# A nanobody against an Elizabethkingia NIPSNAP family protein

A tryptophan on a helix is the landmark of this site on a NIPSNAP family protein from Elizabethkingia. Acidic residues precede it along the helix, and a strand bearing two phenylalanines runs nearby before passing into a loop. Every structure and binding outcome described here is computed rather than measured.

Target sequence: MVTEIIIYKLKENTEDIYWDAFIKKSLPAMKEWGINILNFGFSIENPLIFHLIRSFKSLEDRKRTLEEFYSSDEWRMGARTDIIESIESSKTTVFED

Starting nanobody (VHH): EVQLVESGGGLVQPGGSLRLSCVGSGRTSGIYSMGWYRQAPGQEPEFLARITVNDNTDYADSVKGRFTISRDLAKSTVYLQMDYLKPEDTAVYYCNALLYRRGEEAWGQGTQVTVSS

Folding the sequences together gives this model.
């Protein structure tokens, strides 16, 4: 099993737009696609820092699943624009349990 | 900038049930957990239950097994299902939200629950 931690730094004043898109569109879509979400939220000390923690069966499972999800209409016609336009930078780490 | 409004309080007989609701509005992206407290006259406020945006829950021992907290993130709403109510549960029930800023929180104005024959 592999764990993925994503840390987003959001642009100033985008946290409400980001949260709305994430909760109403991204989160339901990821669940529908069978993506296992372990945790998410803003940093308690900084509301512009958002984390998303997911797990996958393997590195190959992660690659395939994310390619399919991010190519999907549920993502591209759903939350993509609001999510991507809110993000200033991102860091991702993936590790094996 | 976060406002909380409770509803669902009232008069109920011992052994009865009530469901409280608390709706958040304003900058609800700032909320990382919501919870319930109660206060009877002349008493300190008592923590009851709390739920995070990730559905992690915590309950006071005094209400475990009788009270259930739940939420709807899209509606910024938290619920408290209260079963097997006792006269000792009579109090004003307050909704609380903890904000993504250390030490910041929001409170509702409260809703009265009275358990009496």
């Amino acid at each position: 099993m592999v764990t993925e931690i994503i840390i987003y730094k959001l642009k100033e004043n985008t946290e409400d737009i980001y949260w709305d898109a994430f909760i109403k569109k991204s989160l339901p879509a990821m669940k529908e696609w069978g993506i296992n979400i372990l945790n998410f939220g803003f940093s308690i000390e900084n509301p512009l820092i958002f984390h998303l923690i997911r797990s996958f069966k393997s590195l190959e499972d992660r690659k395939r699943t994310l390619e399919e999800f991010y190519s999907s209409d549920e993502w591209r016609m759903g939350a993509r624009t609001d999510i991507i336009e809110s993000i200033e930078s991102s860091k991702t780490t993936v590790f094996e349990d | 900038e976060v406002q909380l409004v409770e509803s669902g309080g009232g008069l109920v007989q011992p052994g009865g049930s009530l469901r409280l609701s608390c709706v958040g509005s304003g900058r609800t992206s700032g909320i990382y957990s919501m919870g319930w407290y109660r206060q009877a006259p002349g008493q300190e406020p008592e923590f009851l239950a709390r739920i995070t945006v990730n559905d992690n829950t915590d309950y006071a021992d005094s209400v475990k097994g009788r009270f259930t907290i739940s939420r709807d993130l899209a509606k910024s709403t938290v619920y408290l299902q209260m079963d097997y109510l006792k006269p000792e549960d009579t109090a004003v029930y307050y909704c609380n939200a903890l904000l993504y800023r250390r030490g910041e929180e929001a409170w509702g104005q409260g809703t009265q629950v009275t358990v009496s024959s």

Residues are numbered sequentially along each chain, not by an antibody scheme. In the starting model, Arg27 of the binder's CDR1 forms salt bridges with target Glu15 and Asp16, while Ser29 hydrogen-bonds to target Asp16 and rests against the landmark Trp19. In CDR2, Val53 lies against target Trp19 and Phe40, and Asn54 hydrogen-bonds to target Asn39 and the Phe40 backbone. In CDR3, Tyr100 hydrogen-bonds to the backbone of target Phe42 and covers Phe42, Ser43 and Ile44. Binder Tyr32 meets target Ile44, binder Arg102 meets target Glu45, and framework Leu73 touches target Ile23 and Phe40.

Each candidate carries mutations in the binder and is compared with its parent, the incumbent, which is the best design so far.

1. With R27Y/S29N/Y100F/R102P, predicted affinity falls. The candidate has no reliable placement on the target, so only the old contacts offer clues. Tyrosine cannot reproduce the salt bridges of binder Arg27, and phenylalanine lacks the hydroxyl with which Tyr100 probably bonds to the target backbone. Either loss could contribute, and the starting design remains the incumbent.

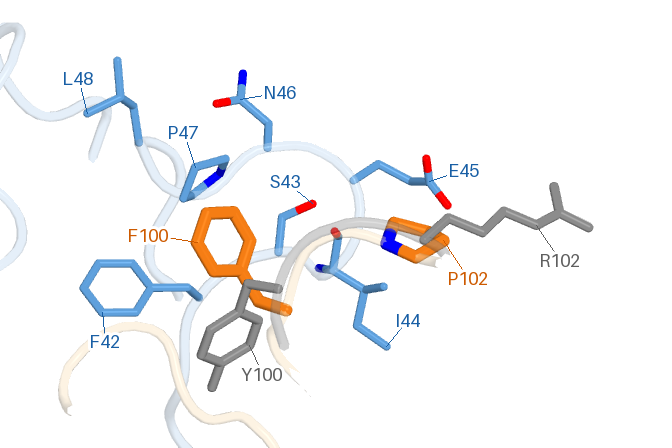
Y100F and R102P, laid onto the earlier pose near target Phe42, Ile44 and Glu45, with old side chains gray, new ones orange and target residues blue. Each close-up shows one of several predicted models, with close polar atoms joined by dashes; the text goes by what most predictions agree on, which may be fewer bonds.

2. V53L/R102L makes predicted binding weaker. The binding mode becomes uncertain, even though position 53 stays hydrophobic. Leucine may be too long for the space that valine occupies against target Trp19 and Phe40, but removing binder Arg102 from beside the target's acidic Glu45 could also be responsible.

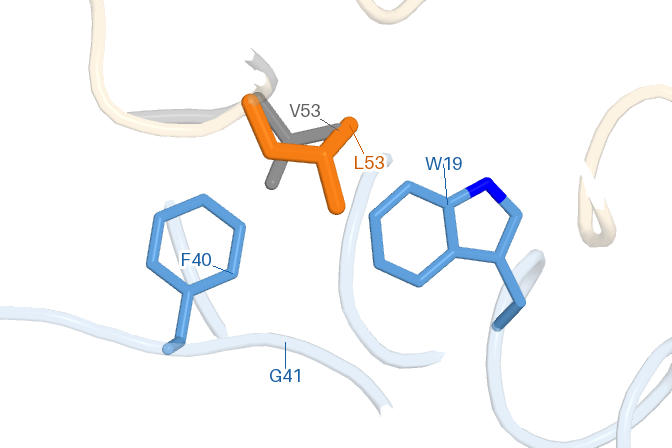
V53L beside target Trp19, Phe40 and Gly41.

3. Under T28P/D58E, the modelled interface improves. Binder Pro28 only grazes target Trp19, as the threonine does, and neither acid at position 58 keeps a contact with the target. Proline might stiffen CDR1 usefully, but the contacts do not explain the gain. Both mutations are carried forward.

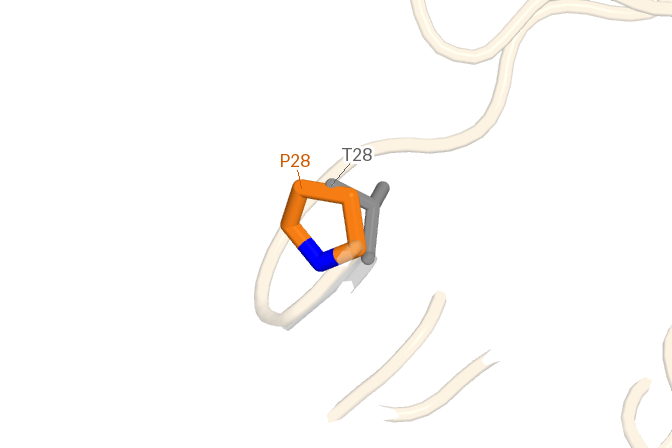
T28P, with no target residue close enough to be drawn.

4. For N54L/Y100L, predicted affinity falls sharply. Binder Asn54 and Tyr100 both hydrogen-bond to the backbone of the target strand, at Phe40 and Phe42 respectively, and leucine side chains can do nothing equivalent. No dependable complex emerges, which suggests that this strand needs polar partners as well as hydrophobic cover.

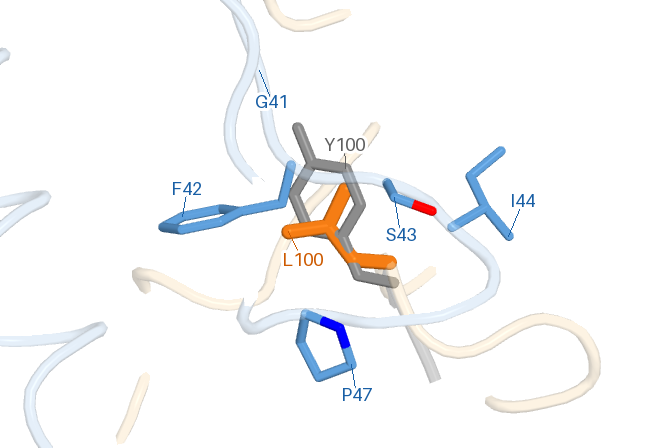
Y100L, laid onto the earlier pose near target Phe42, Ser43 and Ile44.

5. With P28Y/G30L/L98E/G103R, the modelled interface deteriorates. Binder Tyr28 now reaches target Lys24 and Leu30 brushes target Trp19, while positions 98 and 103 remain out of steady contact. The added contact brings no net benefit, and the cause of the decline is unclear.

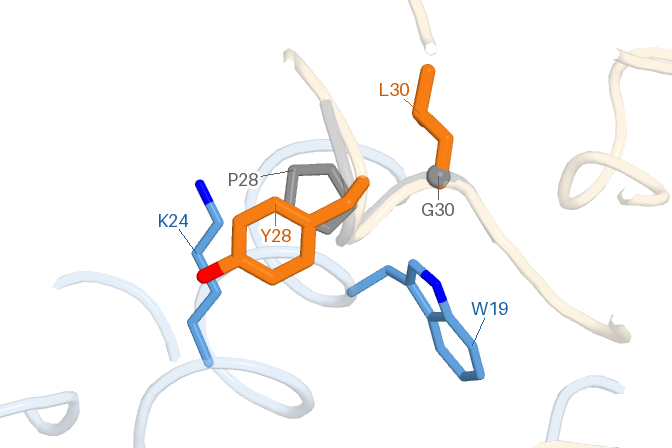
P28Y and G30L near target Trp19 and Lys24, with the old binder laid onto the new pose.

6. R27F/N54G leaves predicted binding much weaker. Phenylalanine offers no charge to target Glu15 and Asp16, and glycine has no side chain to present to target Asn39 and Phe40. Stripping polar anchors from two loops at once plausibly explains why the nanobody can no longer be placed with confidence.

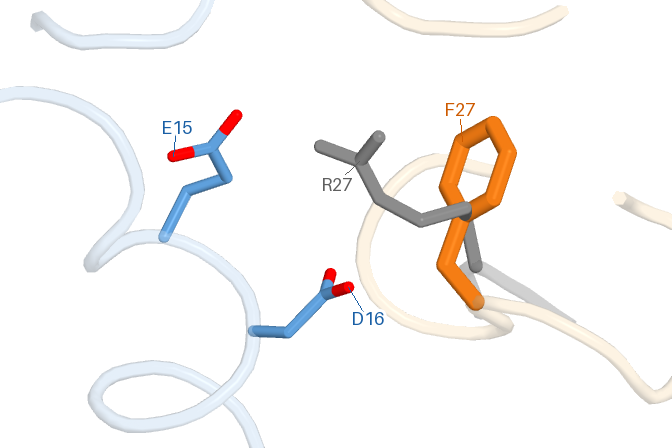
R27F beside target Glu15 and Asp16.

7. P28I/S29P/N54D/Y100I brings a steep fall in predicted affinity. The pose is unresolved. Aspartate keeps the shape of binder Asn54 but exchanges its hydrogen-bond donor for a negative charge, which may suit the target strand poorly. The hydroxyls of binder Ser29 and Tyr100 also disappear, so no single cause can be assigned.

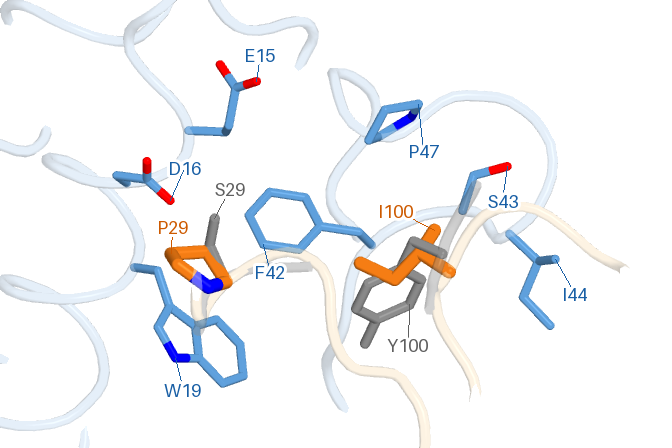
Y100I and S29P, laid onto the earlier pose near target Asp16, Trp19, Phe42 and Ile44.

8. With N54T/R102L, predicted binding is far weaker, and no settled complex results. In the incumbent, Arg102 only skims target Ile44 and Glu45, so suspicion falls mainly on position 54. Threonine is polar, but it is shorter than asparagine and branched, and it may be unable to reach both target Asn39 and the Phe40 backbone.

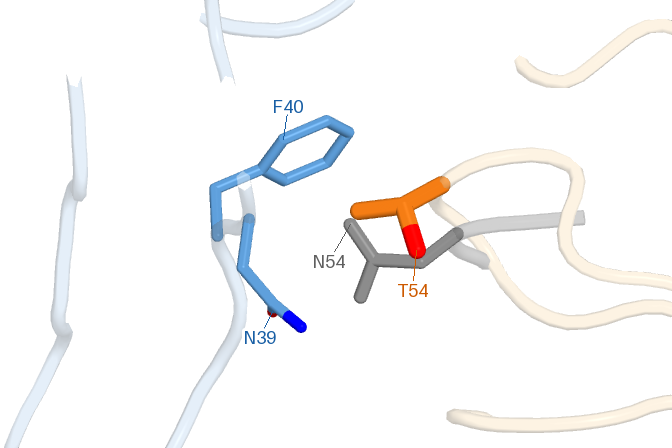
N54T beside target Asn39 and Phe40.

9. For G30L/T57I/L98E/Y100W, predicted affinity rises sharply. Binder Trp100 gives up the tyrosine's backbone hydrogen bond and its contacts with target Ser43 and Ile44, and lies against target Trp19, Gly41 and Phe42. Elsewhere, binder Tyr32 leaves target Ile44 and binder Leu73 leaves target Phe40. The broad indole ring thus spans helix and strand, perhaps helped by the absence of a side chain at Gly41. It is the likeliest source of the gain, since the other new residues make no lasting target contact, although its effect is not isolated. All four mutations enter the incumbent.

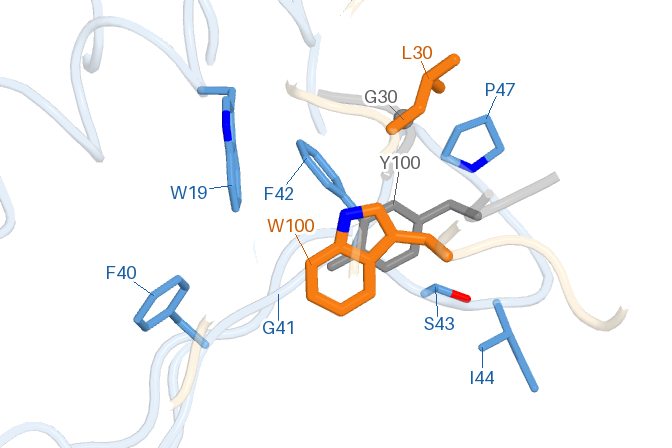
Y100W and G30L near target Trp19, Gly41, Phe42 and Ile44.

10. Under P28V/V53W/R102W, the modelled interface deteriorates severely and the pose becomes unreliable. Binder Pro28 and Arg102 have only glancing contacts to lose, whereas Val53 sits directly against target Trp19 and Phe40. A tryptophan there probably crowds the partners apart.

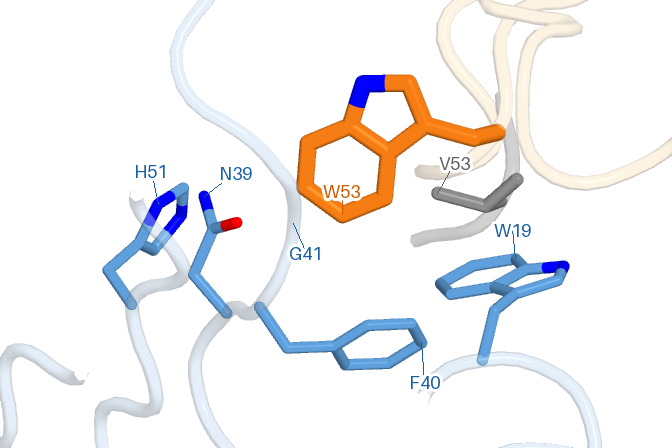
V53W beside target Trp19, Asn39, Phe40 and His51.

11. S29N/R101S/R102K gives weaker predicted binding. Binder Asn29 preserves the serine's hydrogen bond to target Asp16 and its contact with Trp19. Ser101 grazes target Ile44 as the arginine does, and Lys102 settles against that residue more fully than Arg102. These contacts give no evident reason for the decline.

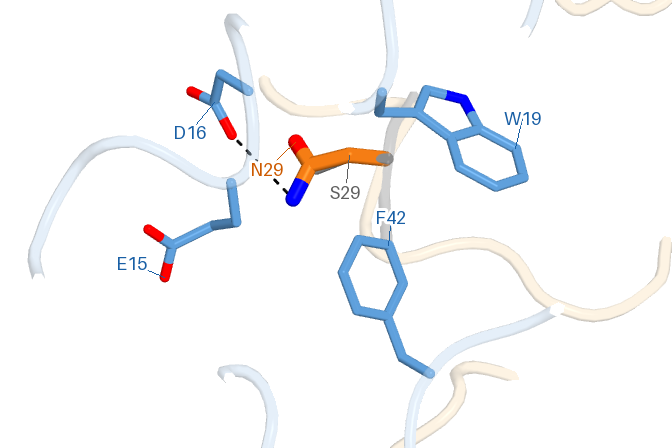
S29N beside target Glu15, Asp16, Trp19 and Phe42.

12. With P28A/S29N/V53F/N54R, predicted affinity falls a long way, and the model finds no convincing arrangement. Both CDR2 contact residues grow considerably. Phenylalanine may overfill the valine's place at target Trp19 and Phe40, while arginine probably overshoots the strand positions that asparagine bonds to.

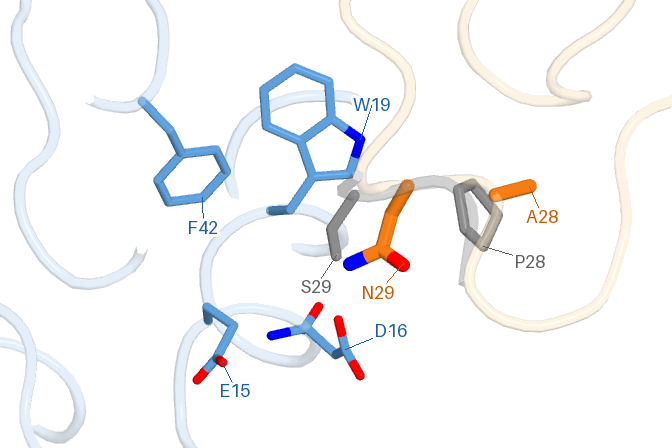
S29N and P28A, laid onto the earlier pose near target Glu15, Asp16 and Trp19.

13. V53Y/R102P makes predicted binding much weaker, with the docking geometry again in doubt. Binder Asn54 is retained this time, which strengthens the inference that an aromatic ring at position 53 fits poorly against target Trp19 and Phe40. Proline could also distort CDR3 near Trp100.

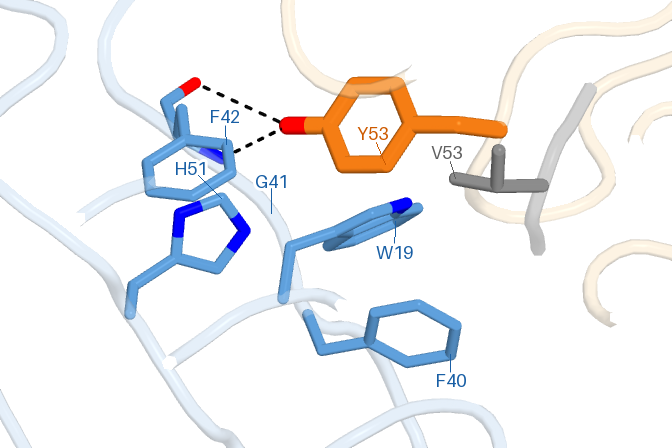
V53Y beside target Trp19, Phe40, Phe42 and His51.

14. With Y32N/D55G/L99F, predicted binding is stronger. None of these positions holds a steady target contact before or after mutation, so the contacts leave the gain unexplained. Binder Gly55 adjoins Asn54 and Phe99 adjoins Trp100, making an indirect effect on loop shape possible. This candidate becomes the incumbent.

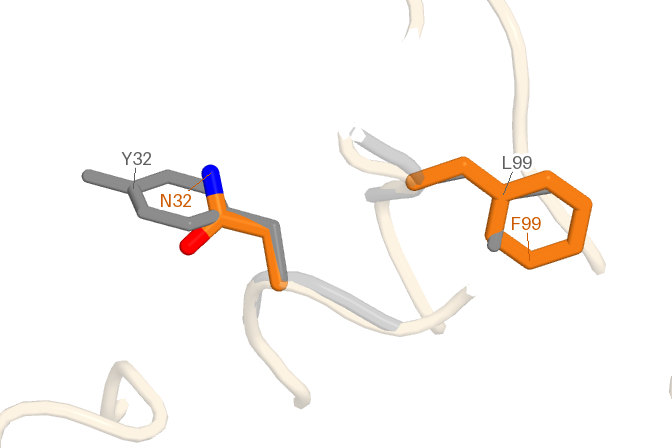
Y32N and L99F, with no target residue near enough to be drawn.

15. P28S/N54F/W100F/R101V causes a large fall in predicted affinity and leaves no trustworthy pose. Phenylalanine at position 54 cannot supply the amide's hydrogen bonds to target Asn39 and Phe40. At position 100 it is still aromatic, but may be too small to span target Trp19 and Phe42.

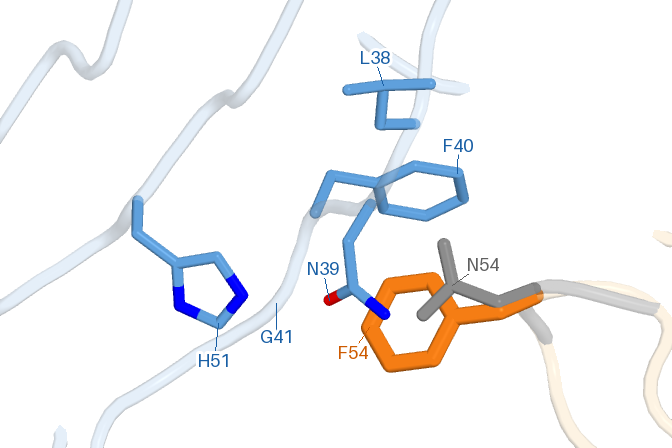
N54F, laid onto the earlier pose near target Leu38, Asn39 and Phe40.

16. Under V53D/N54H/W100Y/R101A, the modelled interface deteriorates greatly. The nanobody's position is uncertain, but in the old arrangement Asp53 would press a charge against the target's nonpolar Trp19 and Phe40. Histidine changes the hydrogen-bonding geometry at position 54 and tyrosine shrinks the ring at position 100, so several penalties may combine.

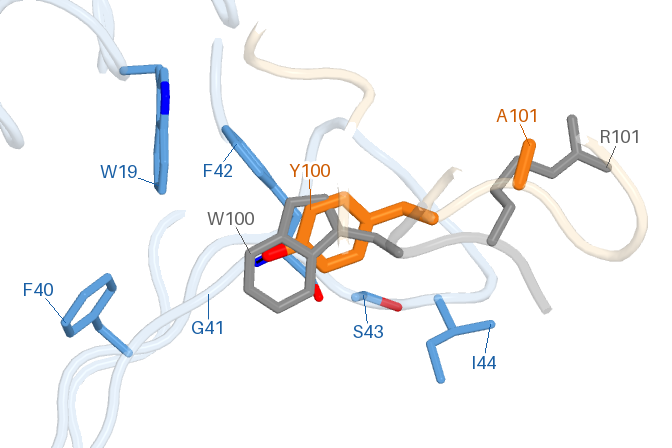
W100Y and R101A near target Trp19, Gly41, Phe42 and Ile44.

17. For R27Y/P28V/S29D/N54M, predicted binding is far weaker, and the complex is poorly defined. CDR1 loses a positive charge and gains a negative one beside target Glu15 and Asp16, probably turning attraction into repulsion. Methionine also removes the amide that binder Asn54 presents to the strand.

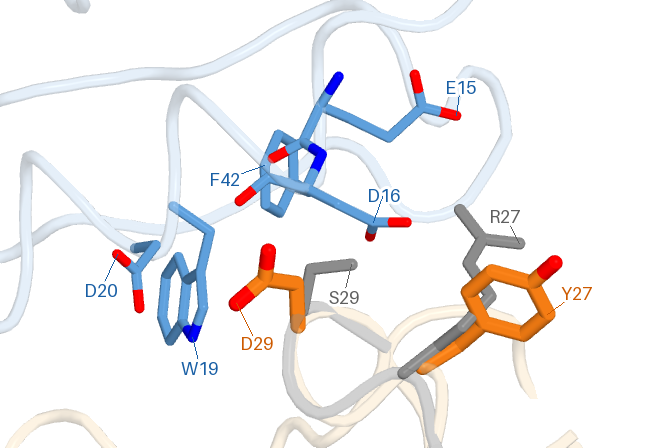
S29D and R27Y, laid onto the earlier pose near target Glu15, Asp16 and Trp19.

18. With P28T/I57T/W100Y, predicted affinity falls steeply. Binder Tyr100 still lies against target Gly41 and Phe42 but misses Trp19, and it does not recover the starting design's backbone hydrogen bond. A new contact between binder Ser29 and target Phe42 does not compensate. Contacts at positions 28 and 57 are unchanged, which points to the lost indole, though indirect effects of the two threonines cannot be excluded. The incumbent stays.

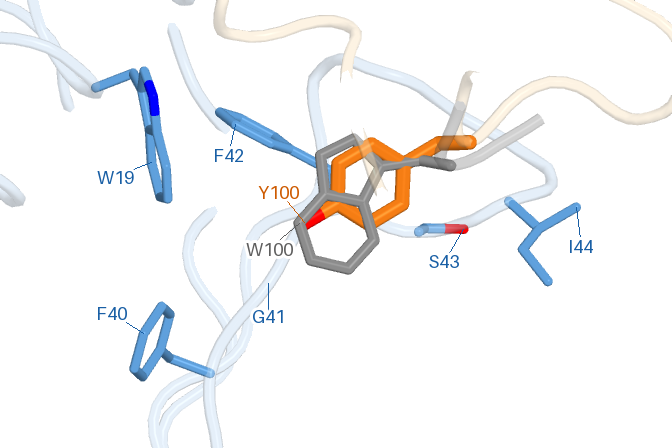
W100Y beside target Trp19, Gly41 and Phe42.

The best design overall is candidate 14, which accumulates T28P/G30L/Y32N/D55G/T57I/D58E/L98E/L99F/Y100W. Its interface is modelled with confidence, and its predicted binding is far stronger than that of the starting nanobody.

Final sequence: EVQLVESGGGLVQPGGSLRLSCVGSGRPSLINSMGWYRQAPGQEPEFLARITVNGNIEYADSVKGRFTISRDLAKSTVYLQMDYLKPEDTAVYYCNAEFWRRGEEAWGQGTQVTVSS

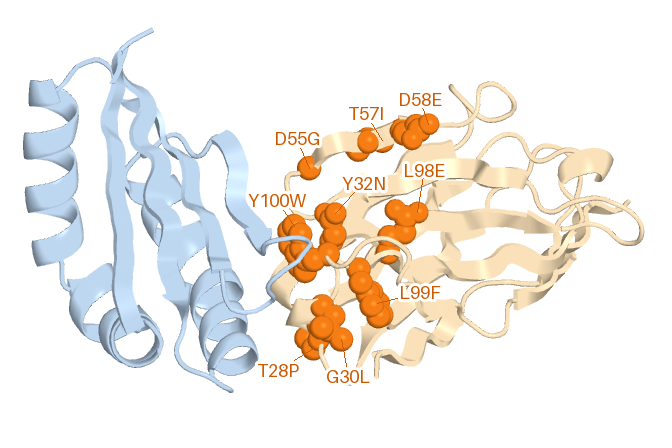
The whole final complex, with the target pale blue, the binder pale orange and side chains that differ from the start as orange spheres.

The predictions favor a binder that surrounds target Trp19 and secures polar groups on either side of it. Binder position 100 does best with tryptophan, which links target Trp19 to Gly41 and Phe42. Position 53 suits a compact hydrophobic valine against target Trp19 and Phe40, and position 54 an asparagine bonded to target Asn39 and the Phe40 backbone. Facing the acidic end of the helix, the favored residues are a positive Arg27 and a small, neutral, hydrogen-bonding Ser29. Framework Leu73 adds nonpolar contact with target Ile23, although no candidate tests it.

Because mutations always arrive in groups, these preferences are inferences. The most consistent warning concerns binder Asn54, whose every replacement accompanies a large fall in predicted affinity. The predictions also disfavor larger or charged residues at position 53, smaller ones in place of Trp100, aromatics in place of Arg27, and an acid or proline at position 29. They leave room for gains at neighboring loop positions that scarcely meet the target, provided the residues carrying the interface are kept.